A minibinder for the molybdopterin synthase catalytic subunit

The surface covered by this 68-residue minibinder, on the molybdopterin synthase catalytic subunit from Roseimaritima, comprises an exposed strand edge and a hydrophobic patch between that strand and a helix, bordered by charged residues.

Target sequence: MPTPDAPQPPVPTPQISVRLVDQPISLDELWGQIADEDCGAQLVFVGRTRRHTQSDETVAVTTELSYEAFRPMAVKELEKLLAEAAEKWPLRHLLGVHRLGDVPVGQASVAIALASPHRDACMQAMPWIMDQLKTRVPVWKQERFEDGSSEWIHP

Starting binder: GKREIDIIIKARFSNGELSIDVDVEEDEDLIDEARRIVRQAIDWIENFAERSDDDDDFDWTPELRLRF

A model of the two together, with the target as the first chain:
């Protein structure tokens, strides 16, 4: 029995937004920005500055990471990878936010927010986006310690 | 459709440790569907945690919200 061709509903244009911010990332704002009555699934993934584990006899306690970027290129690359994700999965909203400057331990440095009609798109796309972000988006970080010293962390 | 399941799952990877917090609100006739969705999400999170053993610079905290 042949599978009949059914009319496809119009494909909504995905909404893509990328921001580099110098202030704390507001997760409540991100949840609001991806709210959509046609989307039954929302997923936000957050990268938070963590205490560095540089152990040994000389204990250096991380207090923050300082992020720098070539801003036009970082925006362009993140927009491009989100657009690629929107071509691969039926995502309706894709937001990328990266905080620059000093980000204390425990605070968010990067967030990706997705919304889609069904959960599979968000759940399949997020690991891909995170992998691409780590290799493609030119954001560099410098680790800062309690004693005031600092160290660059290469990707 | 109606939104009769609201699931919030928060996970955190820290120092090789995974913790998951689940908050579920559902109509009682949808509890089996909600359980299946939560199990799927937890499996997804655990698989992601296994991949993240190679990335020790970030604590990744997914927050998943599902409305049905």

The binder's third strand pairs with the target backbone from G40 to R48, its helix lies along target residues R119 to D131, and the connecting loop reaches target R50 and K141. Each effect described, like each structure, rests on computation rather than measurement. Every variant makes substitutions in the template, meaning the best binder so far, and is compared with it.

1. W44F with L66F is predicted to bind much more tightly and becomes the template. In the binder helix, F44 keeps tryptophan's contacts with target L43, M123 and P127 but gives up a hydrogen bond to the M123 backbone. On the pairing strand, F66 meets target L43, whereas leucine met A41 and R119. Two phenyl rings may fit this nonpolar patch better, though their contributions cannot be separated.

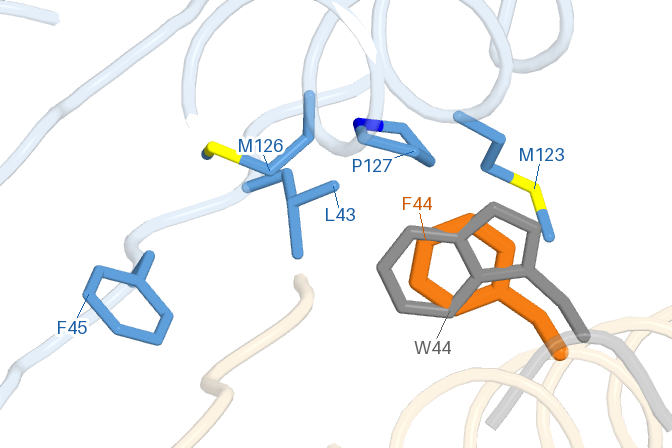
W44F, with the old side chain gray, the new one orange, and target L43, F45, M123, M126 and P127 blue. Dashes in these pictures mark polar contacts in a single prediction; only those that persist from model to model count as bonds in the text.

2. R12L with L64S is predicted to be very harmful, and the variant cannot be placed reliably on the target. R12, in the binder's first strand, has no stable target partner, while L64 rests on target L43 and F45. A small, polar serine in that hydrophobic site is the likelier cause.

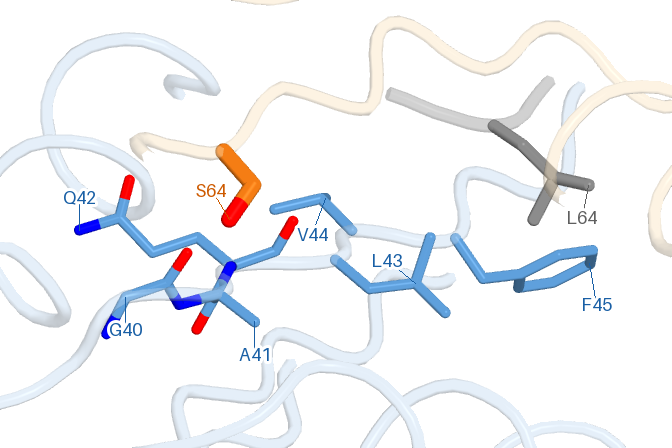
L64S laid onto the template's pose, beside target G40 to F45.

3. Much weaker binding is predicted for I37W with F48I, both in the helix. W37 still meets target R119, while I48 keeps target M130 but trades F45 for P127. Either the lost aromatic pairing or the bulk of tryptophan could be responsible.

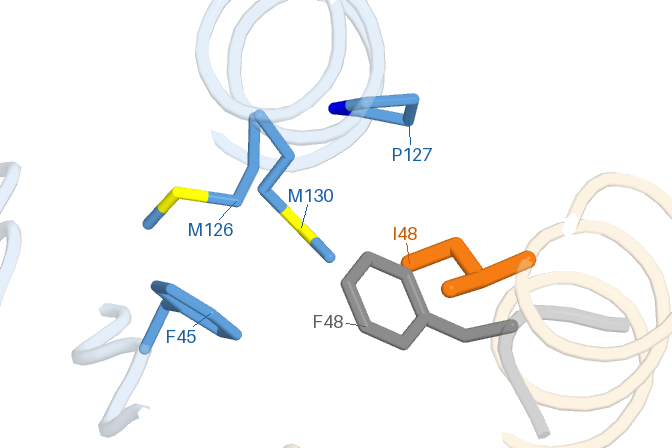
F48I with target F45, M126, P127 and M130.

4. F44L with D56A is predicted to bind far more weakly, with no dependable model of the complex. Loop residue D56 only grazes target R50, so suspicion falls on removing the ring that covers target L43, M123 and P127.

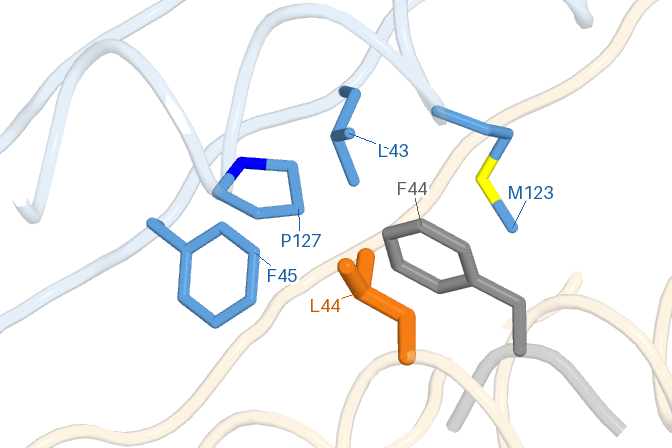
F44L with target L43, F45, M123 and P127.

5. Combining F44L with R51K is predicted to be strongly harmful. Lysine preserves the loop's salt bridge to target D131, but L44 retains only P127 of the ring's three target partners. Leucine is hydrophobic, yet apparently too small to span the patch.

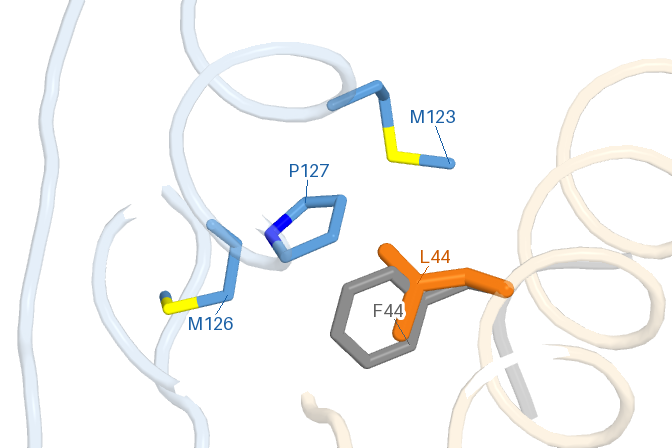
F44L near target M123, M126 and P127, with the template laid onto the new pose.

6. I37W with T61D is predicted to bind much more weakly, and its placement is uncertain. In the template, I37 lies against target R119 and T61 lightly touches target V46 and R48. Tryptophan may crowd the helix contact, or aspartate, a poor strand former, may unsettle the pairing.

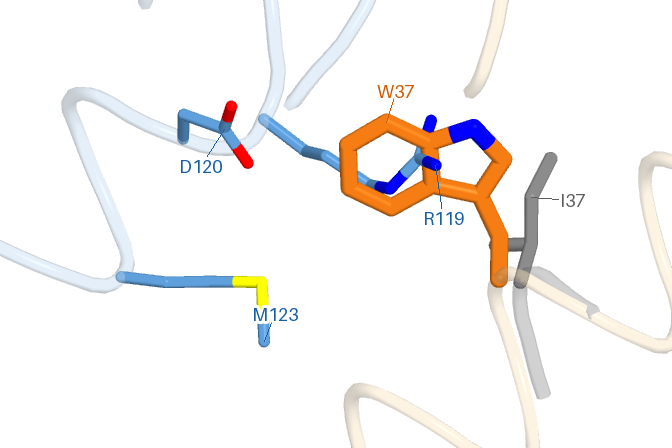
I37W laid onto the template's pose, near target R119, D120 and M123.

7. For F44N with R51Q, the prediction is far weaker binding, without a reliable bound arrangement. Asparagine puts a polar amide where a ring meets hydrophobic side chains, and neutral glutamine cannot form the salt bridge to target D131. Both losses plausibly matter.

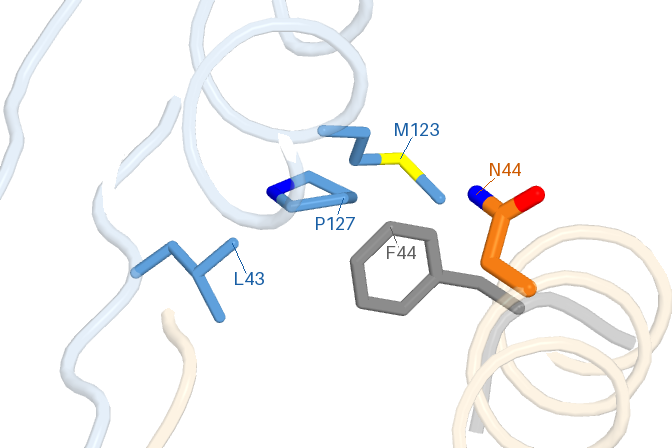
F44N laid onto the template's pose, near target L43, M123 and P127.

8. D55F with F68L is predicted to be helpful, and both are carried forward. Neither residue at loop position 55 contacts the target consistently, and terminal L68 drops phenylalanine's faint contact with target G40 and R119. The contacts do not explain the gain.

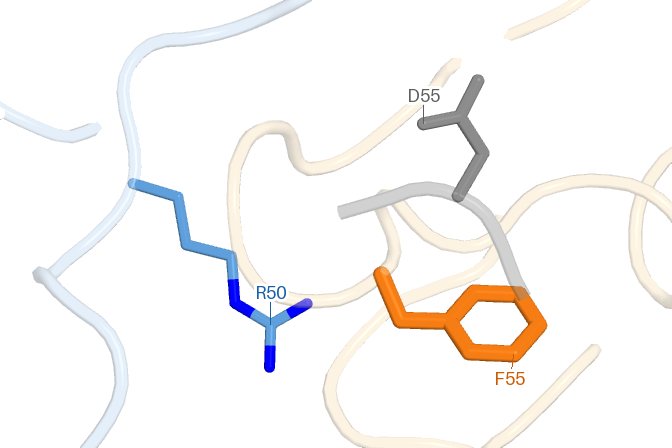
D55F and target R50, with the previous template laid onto the new pose.

9. F44I with D59E is predicted to be very harmful. The binder shifts, and I44 meets target P127 and M130, leaving L43, F45 and M123. At the start of the pairing strand, E59 forms a salt bridge with target K141 instead of R50, and its backbone bond moves from target R48 to R50. Even chemically conservative substitutions can apparently disturb the strand's alignment.

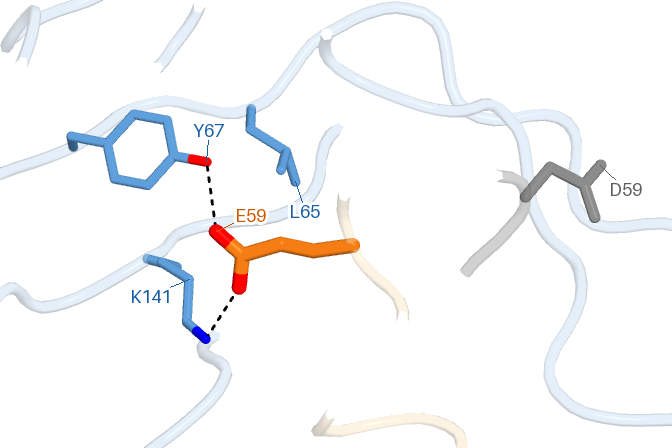
D59E near target L65, Y67 and K141, with the template laid onto the new pose.

10. D59A with L64I is predicted to bind far more weakly. Alanine keeps the backbone bond to target R48 but forfeits the salt bridge to R50. I64 still touches target L43, although binder F66 no longer does. Lost charge pairing, altered packing or both may be responsible.

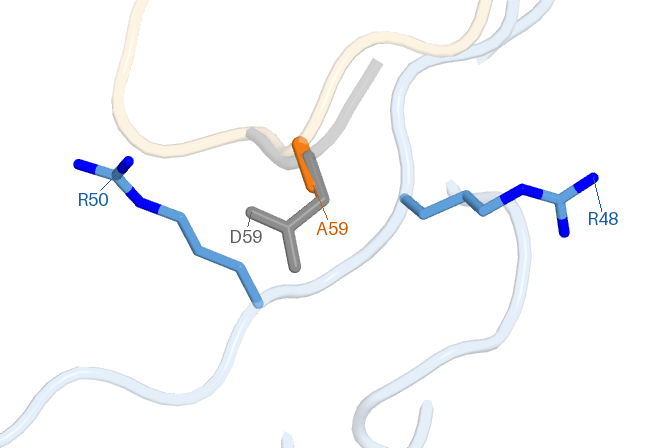
D59A with target R48 and R50.

11. The reversions F55D and F66L are together predicted to be strongly harmful. Position 55 has no lasting target contact either way, but L66 reaches only target L43, where this template's F66 also covers A41 and R119. This suggests that the ring's breadth is useful, without isolating it.

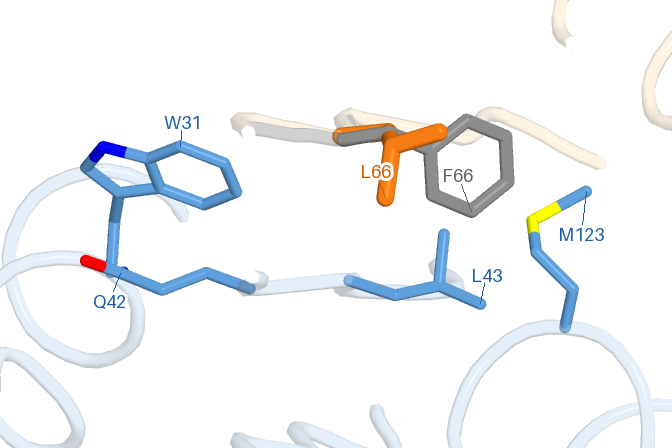
F66L near target W31, Q42, L43 and M123, with the template laid onto the new pose.

12. Weaker binding is predicted for F48A with R65L. A48 keeps target F45 but loses M130, while L65 maintains the strand's contact with target W31 and backbone bond to Q42. The missing ring seems the likelier cost, which new loop contacts with target R50 and K141 do not offset.

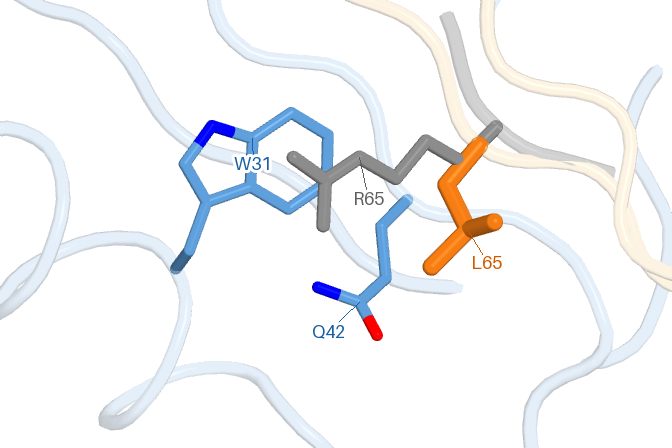
R65L with target W31 and Q42.

13. N15D with R65K is predicted to be harmless but no improvement, so the template stands. Loop position 15 has no regular target contact, and K65, like arginine, lies against target W31 and bonds to the Q42 backbone. Either long, basic side chain appears adequate.

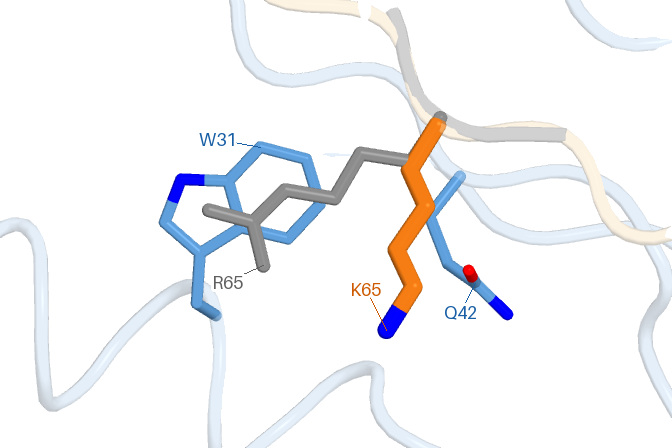
R65K with target W31 and Q42.

14. F44A with L64M is predicted to bind much more weakly. Alanine merely brushes target M123, abandoning L43, F45 and P127, whereas M64 keeps target L43 and adds F45. The space vacated by the ring is the probable cause.

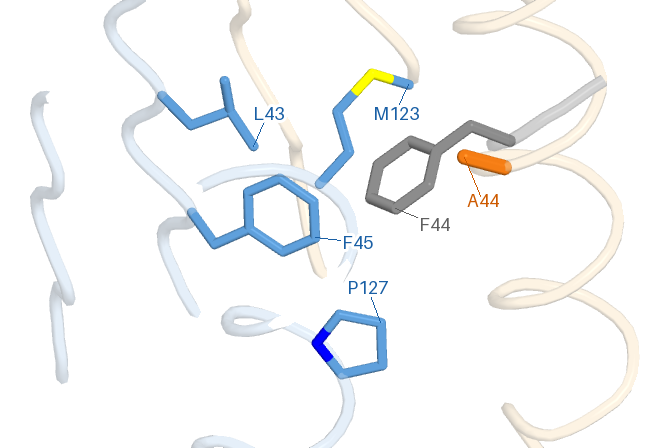
F44A with target L43, F45, M123 and P127.

15. D54W with P62L is predicted to bind more tightly and becomes the template. In the loop, D54 scarcely reaches target K134, while W54 lies across M130, D131 and K134. In the strand, L62 keeps target F45 and adds M126, and binder F55 now also meets F45. Together, the substitutions probably bury more nonpolar surface.

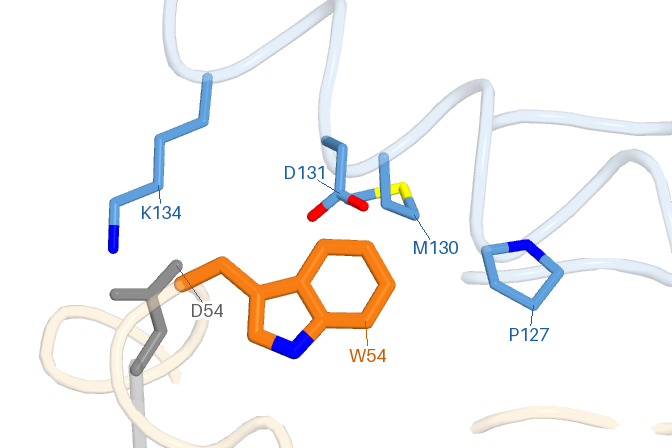
D54W with target P127, M130, D131 and K134.

16. F58Q with L64M leaves predicted binding about unchanged and is not retained. Loop residue Q58 stays on target G47 and exchanges V110 packing for a hydrogen bond to S109. M64 adds target M123, while binder F44 loses target L43. These gains and losses may cancel.

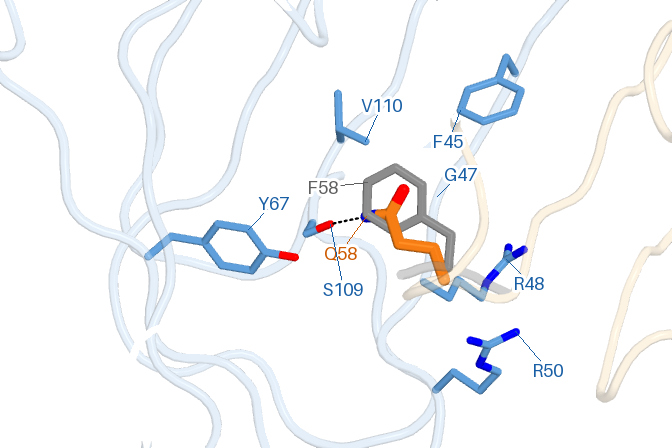
F58Q amid target residues including G47, Y67, S109 and V110.

The best design is variant 15, which carries W44F, D54W, D55F, P62L, L66F and F68L and is predicted to bind far more tightly than the starting binder.

Final sequence: GKREIDIIIKARFSNGELSIDVDVEEDEDLIDEARRIVRQAIDFIENFAERSDWFDDFDWTLELRFRL

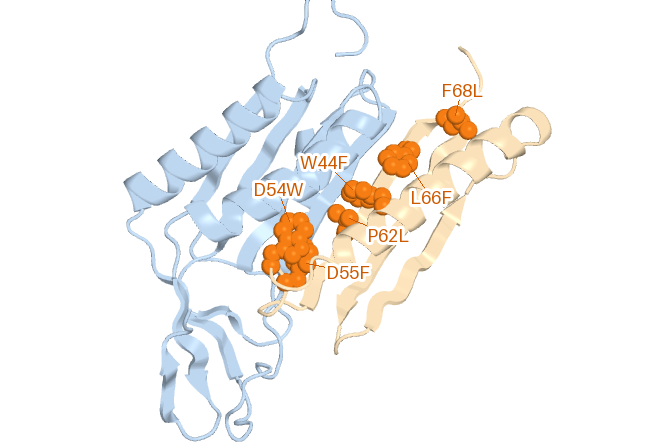
The final complex, with the target pale blue, the binder pale orange and the substituted side chains as orange spheres.

The predictions favor a binder that pairs a strand with target G40 to R48 and covers the adjacent hydrophobic patch with large nonpolar side chains. The clearest preference is phenylalanine at binder position 44, over target L43, M123 and P127, supported by phenylalanines at 48 and 66 and leucine or methionine at 64. Binder W54 and L62, favored as a pair, extend this cover. At the rim, the favored designs keep a basic residue at 51 facing target D131 and aspartate at 59 beside target R50, while positions 58 and 65 tolerate glutamine and lysine, respectively. Because substitutions come in pairs, individual preferences remain inferences, but the predictions argue against aliphatic or polar residues at 44, smaller side chains at 48 or 66, tryptophan at 37, aspartate at 61 and serine at 64.